# Reading a nanobody interface on HmoB, one substitution at a time

## How the starting design sits

The target is HmoB, a bacterial monooxygenase that breaks down heme; the sequence used here may be one domain of it. The binder is a nanobody of 113 residues, with both chains numbered sequentially.

Target sequence: MIVAMNCITVPENQVEEFERRFLQRERLLAKAPGFLRFDLLRRGRAGDYVVLTYWRSESDFRSWVKSDLFKRAHAREAERPLGGHSELRLYEVIDSESAAGSSFAALSPDDEHALGEALAN

Starting nanobody: QVQLQESGGGLVQAGGSLRLSCAASGNILAFINMGWYRQAPGKEREFVAAIDDDGKTKYADSVKGRFTISRDNAKNTVYLQMNSLKPEDTAVYYCASIGFGYWGQGTQVTVSS

A model of the two together, with the target as the first chain:
Amino acid sequence: MIVAMNCITVPENQVEEFERRFLQRERLLAKAPGFLRFDLLRRGRAGDYVVLTYWRSESDFRSWVKSDLFKRAHAREAERPLGGHSELRLYEVIDSESAAGSSFAALSPDDEHALGEALAN
Amino acid sequence: QVQLQESGGGLVQAGGSLRLSCAASGNILAFINMGWYRQAPGKEREFVAAIDDDGKTKYADSVKGRFTISRDNAKNTVYLQMNSLKPEDTAVYYCASIGFGYWGQGTQVTVSS
Repeated sequence: MIVAMNCITVPENQVEEFERRFLQRERLLAKAPGFLRFDLLRRGRAGDYVVLTYWRSESDFRSWVKSDLFKRAHAREAERPLGGHSELRLYEVIDSESAAGSSFAALSPDDEHALGEALAN
Repeated sequence: QVQLQESGGGLVQAGGSLRLSCAASGNILAFINMGWYRQAPGKEREFVAAIDDDGKTKYADSVKGRFTISRDNAKNTVYLQMNSLKPEDTAVYYCASIGFGYWGQGTQVTVSS
């Protein structure tokens, strides 16, 4: 399991448009083979973001980047880009823990999710 | 780290040609979907052309038939051949990694009448 971490900085005057584009995005990641989870993280209101995507393998992530789904997911950004910059890093997940009664698809199959919910009740 | 470096800009007369290059280094995943953009003074940055790692291309309507995007995967380099240049093509041209938000520093293209 790997995490693709994209650290993104946008100009302050583009923060609202950046967030709107993500919130209104077509949900194409869920169709990508090997995709497990997406998180959009925000640090304050100063245009500092992190996009985390979780994949069963690096090969699955590489296939997503090459896919027509990826091109379609980024079509608006490709035609009308926002300013700013980003940095991509790949990490291997070497340990993971989840709270009882929570689900984290990146740990699939998640037998611990089902047990955790039972114990929380 | 991904780095993108444009070159080949300059001053050219209307009707002339230029070839821009974008040399890329670092994480090769960022070079799968590459594009050229331009920004004229007082205007928003606009899409010019895109190419994927299989060589499939897309162009803005304003440049179709005049501009050609191409790539050399062995050199991690993307090109923009610009023919039949017009004064309206005057802009800073940027190379970009589509989907990952990497940008070059830009290269100035000035087309004089």

Every structure here is a computed model, and every change in binding is a computational prediction that no measurement has confirmed.

The nanobody sits across a helical face and a neighboring strand of the target. From CDR1, Leu29 and Ile32 lie against the helical residues Phe61, Arg62, Val65 and Lys66, while the Asn33 side chain hydrogen-bonds to the backbone of Val65. From CDR2, Asp52 pairs with the target's Lys71, Asp53 with Lys66, and Lys58 with Glu79. From CDR3, Phe100 fills a greasy patch made by Phe61, Val65, Phe70 and Leu88, and Tyr102 meets the strand at Ser86, Glu87 and Leu88. Each round below changes one or two binder residues and compares the result with the template, the best design so far.

## CDR2 and CDR3

The first round tests Lys58Asp, a reversal of charge in CDR2. Under Lys58Asp, the predicted affinity of this binder moves upward, so it becomes the template. Lys58 had paired with the target's Glu79; Asp58 pairs with Lys71 instead, although it also sits near the like-charged Asp68. The pose shifts as well, so the new salt bridge is a plausible reason rather than a proven one.

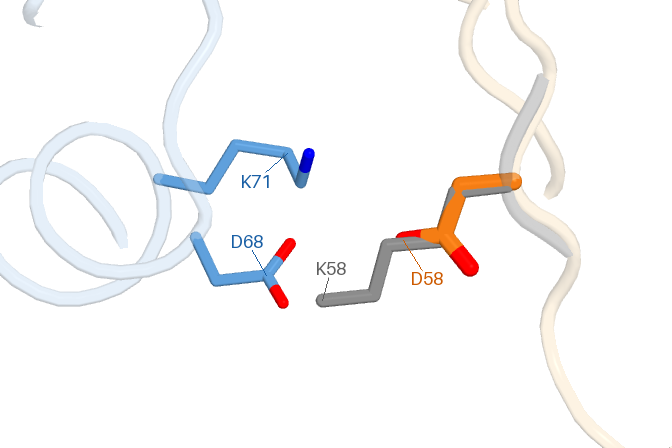
Lys58Asp, with the old side chain in gray, the new one in orange and the target's Asp68 and Lys71 in blue. The close-ups each come from a single predicted structure, whose polar contacts are dashed; a bond that most other predictions lack is treated as absent in the text.

The next round places a bulky ring in CDR3. Binding strength for the Gly99His variant is predicted to be far lower than for the template, which stays. Gly99 makes only glancing contact with the target's Phe70 and His74. With His99 the model settles on no trustworthy pose, perhaps because the larger side chain does not fit there.

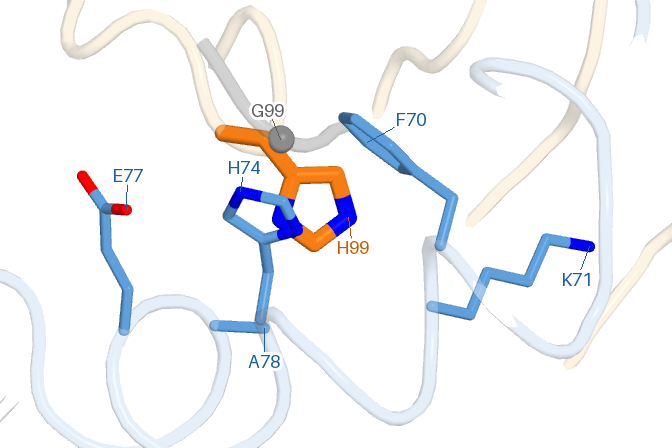
Gly99His beside the target's Phe70, Lys71, His74, Glu77 and Ala78.

## CDR1, CDR2 and the basic helix

It is Asn33Tyr/Asp54Gln whose consequences come next: predicted binding worsens sharply, and the template stays. Tyr33 gives up the hydrogen bond to Val65's backbone but packs against Phe70 and Lys71. In CDR2, Asp54 had a salt bridge with Lys66, and the neutral Gln54 scarcely contacts that lysine. The lost charge pairing may matter, but the two substitutions cannot be separated.

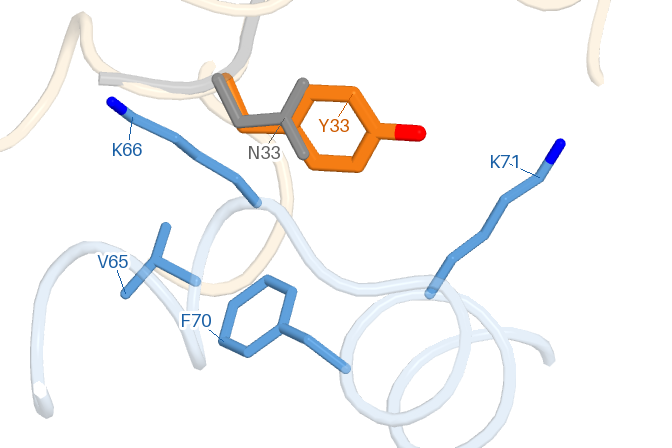
Asn33Tyr beside the target's Val65, Lys66, Phe70 and Lys71.

Under Asp58Trp/Tyr102Ser, the predicted affinity drops a long way, and the template is kept. Trp58 still packs against Lys71 but cannot form the salt bridge that Asp58 had. In CDR3, Ser102 is too short to keep Tyr102's packing and hydrogen bond at Ser86. Either loss could contribute, and this round does not say which weighs more.

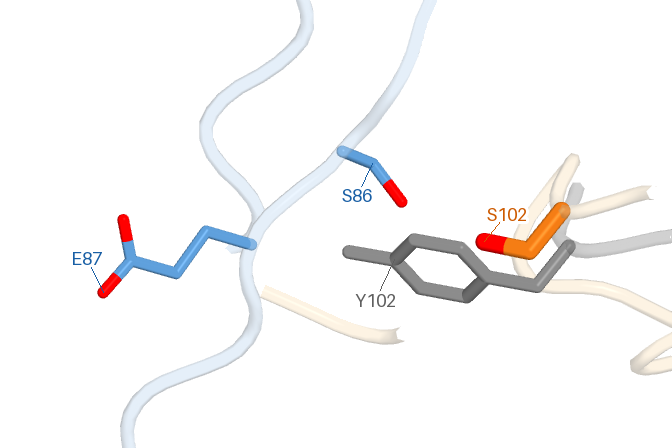
Tyr102Ser beside the target's Ser86 and Glu87.

The following round changes two CDR2 acids. Binding strength for the Asp54Glu/Asp58Pro variant is predicted to be far lower than for the template, which remains in place. Asp54 had paired with Lys66 and Asp58 with Lys71; in the shifted pose, neither Glu54 nor Pro58 holds a steady contact. Proline has no charge to offer Lys71, which may be part of the problem, but the pair is tested only together.

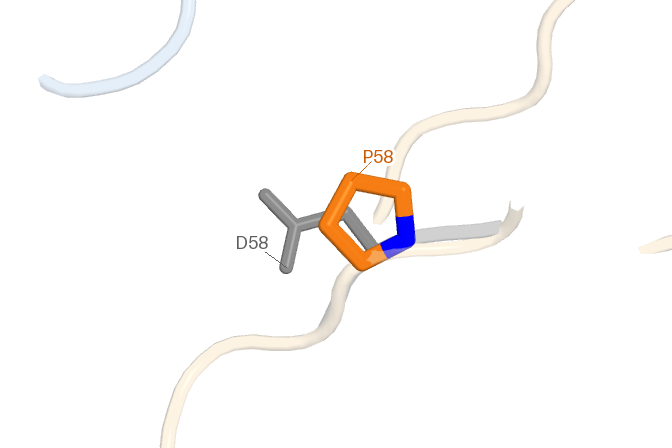
Asp58Pro, with no target residue close enough to be drawn.

## CDR1 at the strand and the helix

It is Asn27His whose consequences are reported now: predicted binding worsens, and the template stands. The Asn27 side chain hydrogen-bonds to the backbone of the target's Leu88. His27 makes only slight contact with that leucine, so the missing hydrogen bond is a likely reason.

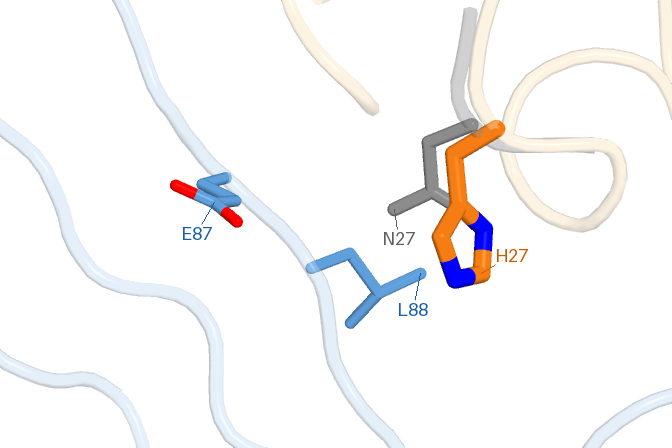
Asn27His beside the target's Glu87 and Leu88.

Two CDR1 residues then become leucine. Under Phe31Leu/Asn33Leu, the predicted affinity moves upward, and this variant becomes the template. Residue 31 has no steady target contact before or after. Leu33 trades Asn33's hydrogen bond to Val65's backbone for packing against Phe70 and Lys71. That greasy contact probably helps, though Phe31Leu is not ruled out as a contributor.

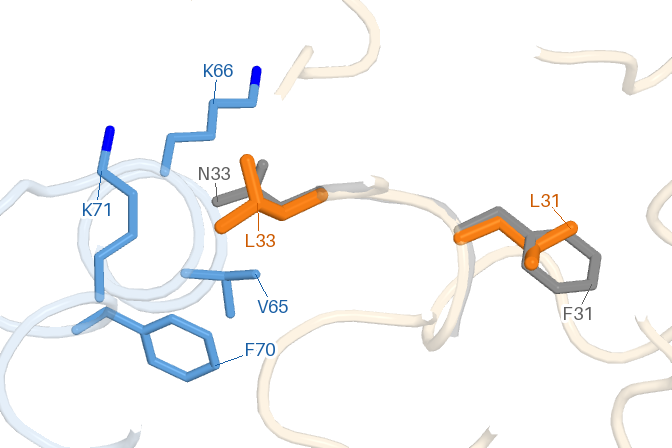
Phe31Leu/Asn33Leu beside the target's Val65, Lys66, Phe70 and Lys71.

## Acids and greasy side chains on the helix

Binding strength for the Asp53Leu variant is predicted to be far lower than for the template, which stays. In CDR2, Asp53 now has salt bridges with both Arg62 and Lys66. Leu53 has no charge and only grazes Arg62. Because this substitution stands alone, the loss can be traced to position 53, most likely to the missing negative charge.

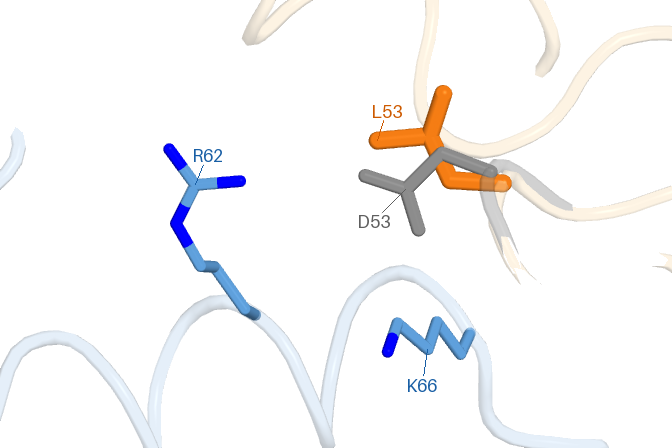
Asp53Leu beside the target's Arg62 and Lys66.

The next round pairs Asn27Met in CDR1 with Asp54Glu in CDR2. It is Asn27Met/Asp54Glu whose outcome follows: predicted binding worsens, and the template is unchanged. Met27 packs on Leu88 but loses Asn27's hydrogen bond to its backbone, while Glu54 keeps the salt bridge with Lys66. The lost hydrogen bond is the more visible change, though not an isolated one.

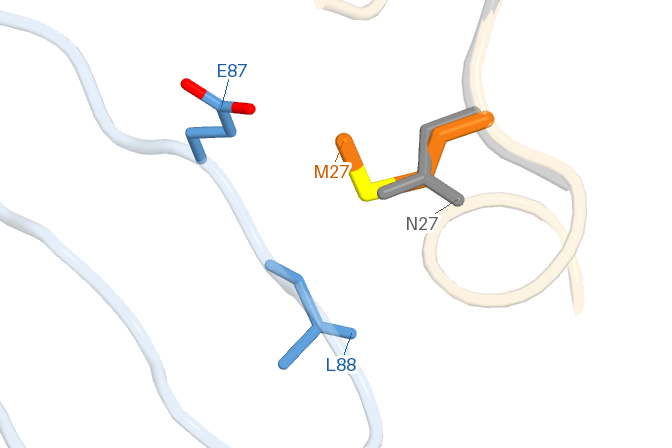
Asn27Met beside the target's Glu87 and Leu88.

Under Asp52Phe/Asp58Trp, both in CDR2, the predicted affinity falls steeply, and the template stays. Asp52 had packed against Lys66, and Asp58 had paired with Lys71. The variant has no reliable pose, so its new contacts cannot be read. Replacing two acids with large aromatic residues beside these lysines may be the trouble, but the shares are unknown.

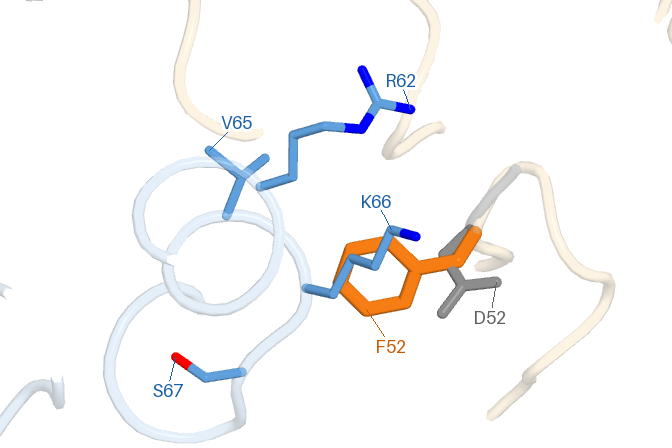
Asp52Phe beside the target's Arg62, Val65, Lys66 and Ser67.

Two CDR1 positions change next. Binding strength for the Leu29Lys/Ile32Leu variant is predicted to be far lower than for the template, which is retained. Leu29 packs on the strand residues Leu88 and Leu90; Lys29 instead forms a salt bridge with the target's Glu58. Leu32 keeps Ile32's packing on Arg62 and Val65 but not on Lys66. Swapping a greasy side chain for a charged one at position 29 is the larger chemical change, and perhaps the costlier.

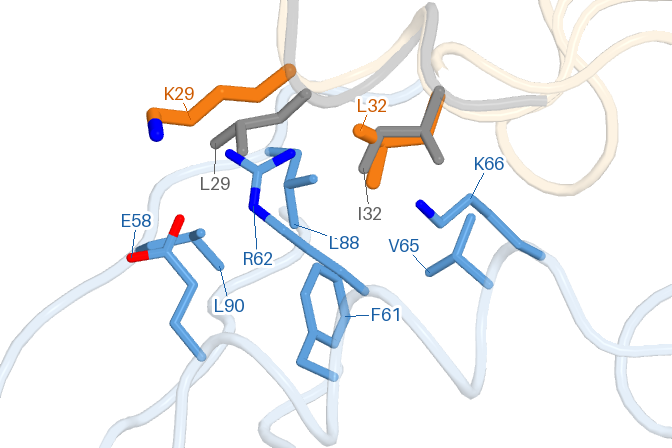
Leu29Lys/Ile32Leu beside the target's Glu58, Phe61, Arg62, Val65, Lys66, Leu88 and Leu90.

It is Leu29Met/Asp53Glu whose consequences come next: predicted binding holds about level, so the template does not change. Met29 keeps its packing on Leu90, loses Leu88, and reaches Glu58, Phe61 and Arg62. Glu53 keeps both salt bridges, with Arg62 and Lys66. Both substitutions preserve the character of the original side chain, which may be why little changes.

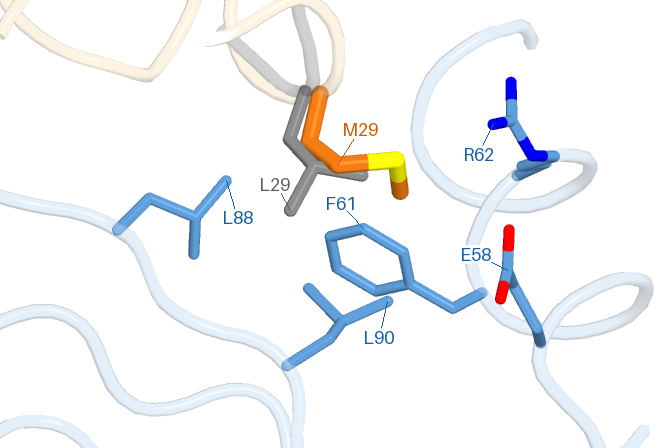
Leu29Met beside the target's Glu58, Phe61, Arg62, Leu88 and Leu90.

## CDR3 at the strand

Under Ile98Leu/Phe100Tyr, the predicted affinity moves downward, and the template stays. Residue 98 makes the same faint contact with Phe70 either way. Tyr100 keeps the packing on Phe70 and Leu88 and the backbone hydrogen bond to Ser86, but loses Val65. The added hydroxyl may suit this greasy patch poorly, though the pair leaves that open.

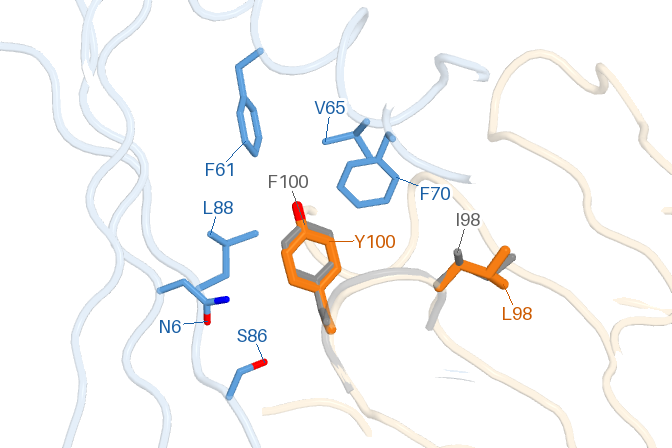
Ile98Leu/Phe100Tyr beside the target's Asn6, Phe61, Val65, Phe70, Ser86 and Leu88.

The same position is then tested alone. Binding strength for the Phe100Ser variant is predicted to be lower than for the template, which is kept. Ser100 retains the backbone hydrogen bond to Ser86 but none of Phe100's packing on Val65, Phe70 and Leu88. The likely cost is that lost greasy contact.

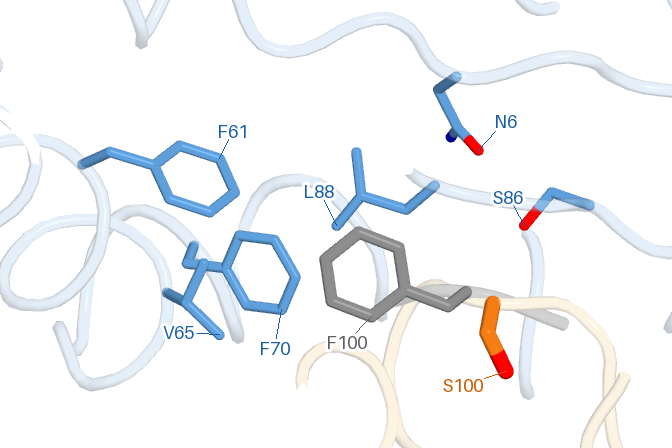
Phe100Ser beside the target's Asn6, Phe61, Val65, Phe70, Ser86 and Leu88.

It is Tyr102Glu whose consequences are reported here: predicted binding holds about level, and the template stays. Tyr102's side chain hydrogen-bonds to the backbone of Ser86; Glu102 loses that and only brushes His85. The hydrogen bond seems to count for little in the prediction.

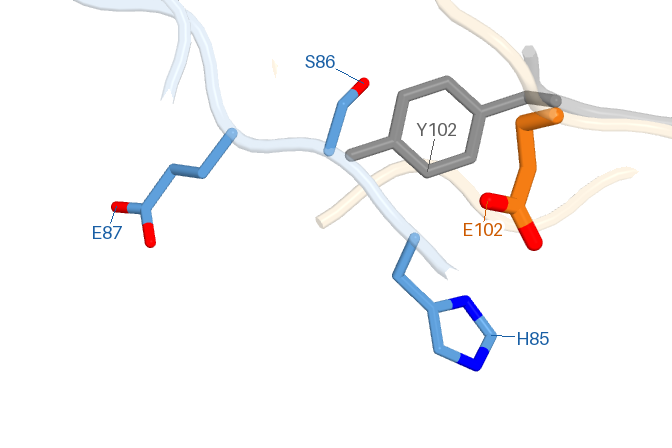
Tyr102Glu beside the target's His85, Ser86 and Glu87.

Under Tyr102Phe, the predicted affinity hardly moves, so the template remains. Phe102 lacks the hydroxyl, loses the same hydrogen bond and lies only lightly against Ser86. This again suggests that the bond adds little.

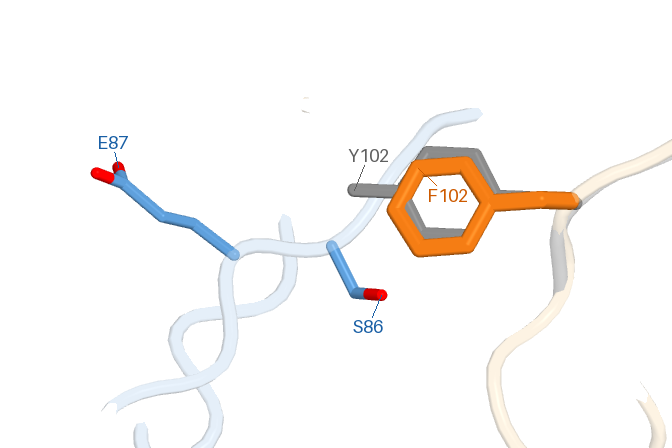
Tyr102Phe beside the target's Ser86 and Glu87.

## CDR1 and its CDR2 neighbor

Binding strength for the Ile28Pro/Leu33Asn variant is predicted to be lower than for the template, which stays. Residue 28 has no steady target contact in either form. Asn33 regains the hydrogen bond to Val65's backbone but gives up Leu33's packing on Phe70 and Lys71. That fits a preference for a greasy side chain at position 33, although Ile28Pro may also contribute.

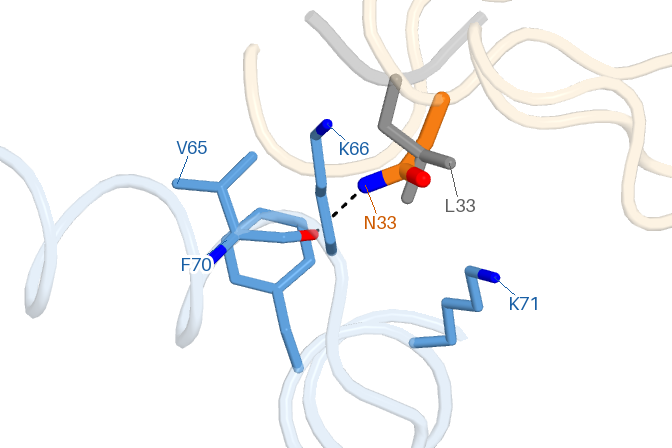
Leu33Asn beside the target's Val65, Lys66, Phe70 and Lys71.

It is Leu29Lys/Asp53Leu whose outcome comes next: predicted binding worsens greatly, and the template is unchanged. Leu29 had packed on Leu88 and Leu90, and Asp53 had paired with Arg62 and Lys66. No dependable pose emerges, so the new contacts explain nothing directly. Losing the acid at 53 is already predicted to be very costly alone; what Lys29 adds is unclear.

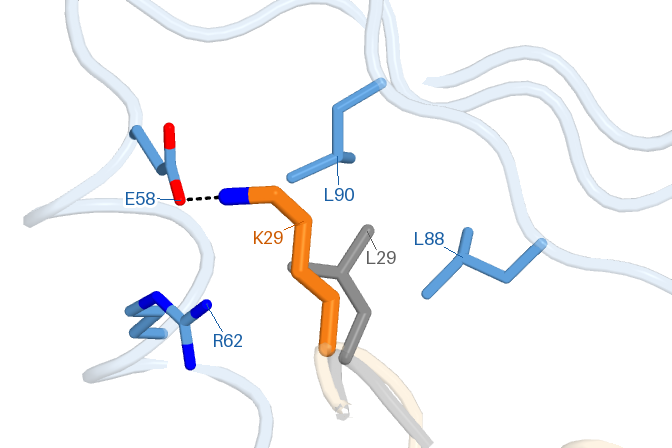
Leu29Lys beside the target's Glu58, Arg62, Leu88 and Leu90.

## The final design

The best design is the template set by Phe31Leu/Asn33Leu, which also carries Lys58Asp. It is predicted to bind far more strongly than the starting design, and its modelled interface earns moderate confidence.

Final nanobody: QVQLQESGGGLVQAGGSLRLSCAASGNILALILMGWYRQAPGKEREFVAAIDDDGKTDYADSVKGRFTISRDNAKNTVYLQMNSLKPEDTAVYYCASIGFGYWGQGTQVTVSS

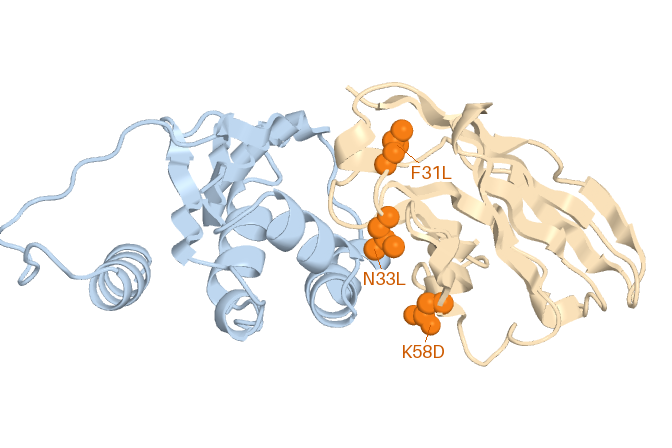
The whole final complex, with the target in pale blue, the nanobody in pale orange and the side chains that differ from the start as orange spheres.

## What this target wants from a binder

The predictions favor negative charge in CDR2, facing the target's Arg62, Lys66 and Lys71. Position 53 gives the clearest lesson: leucine alone is very costly, while glutamate is tolerated alongside Leu29Met. At 58, aspartate is favored over lysine, and tryptophan or proline appears only in losing pairs. Acids at 52 and 54 look sensible too, but no substitution there is tested alone.

CDR1 calls for a mix. Asparagine at 27, able to hydrogen-bond to Leu88's backbone, is favored over histidine, and methionine does no better in a pair. Position 29 suits a greasy side chain, leucine or methionine, and lysine there is best avoided, though it is never tested alone. Position 33 seems to prefer leucine, packed against Phe70 and Lys71, with the same caution about paired substitutions.

In CDR3, Phe100 should stay large and greasy: serine is predicted to weaken binding, and tyrosine does so in a pair. Gly99 should stay small, at least to the extent of avoiding histidine. Position 102 is more forgiving, since glutamate and phenylalanine each leave predicted binding about level, which makes it a reasonable place to vary the sequence for other reasons.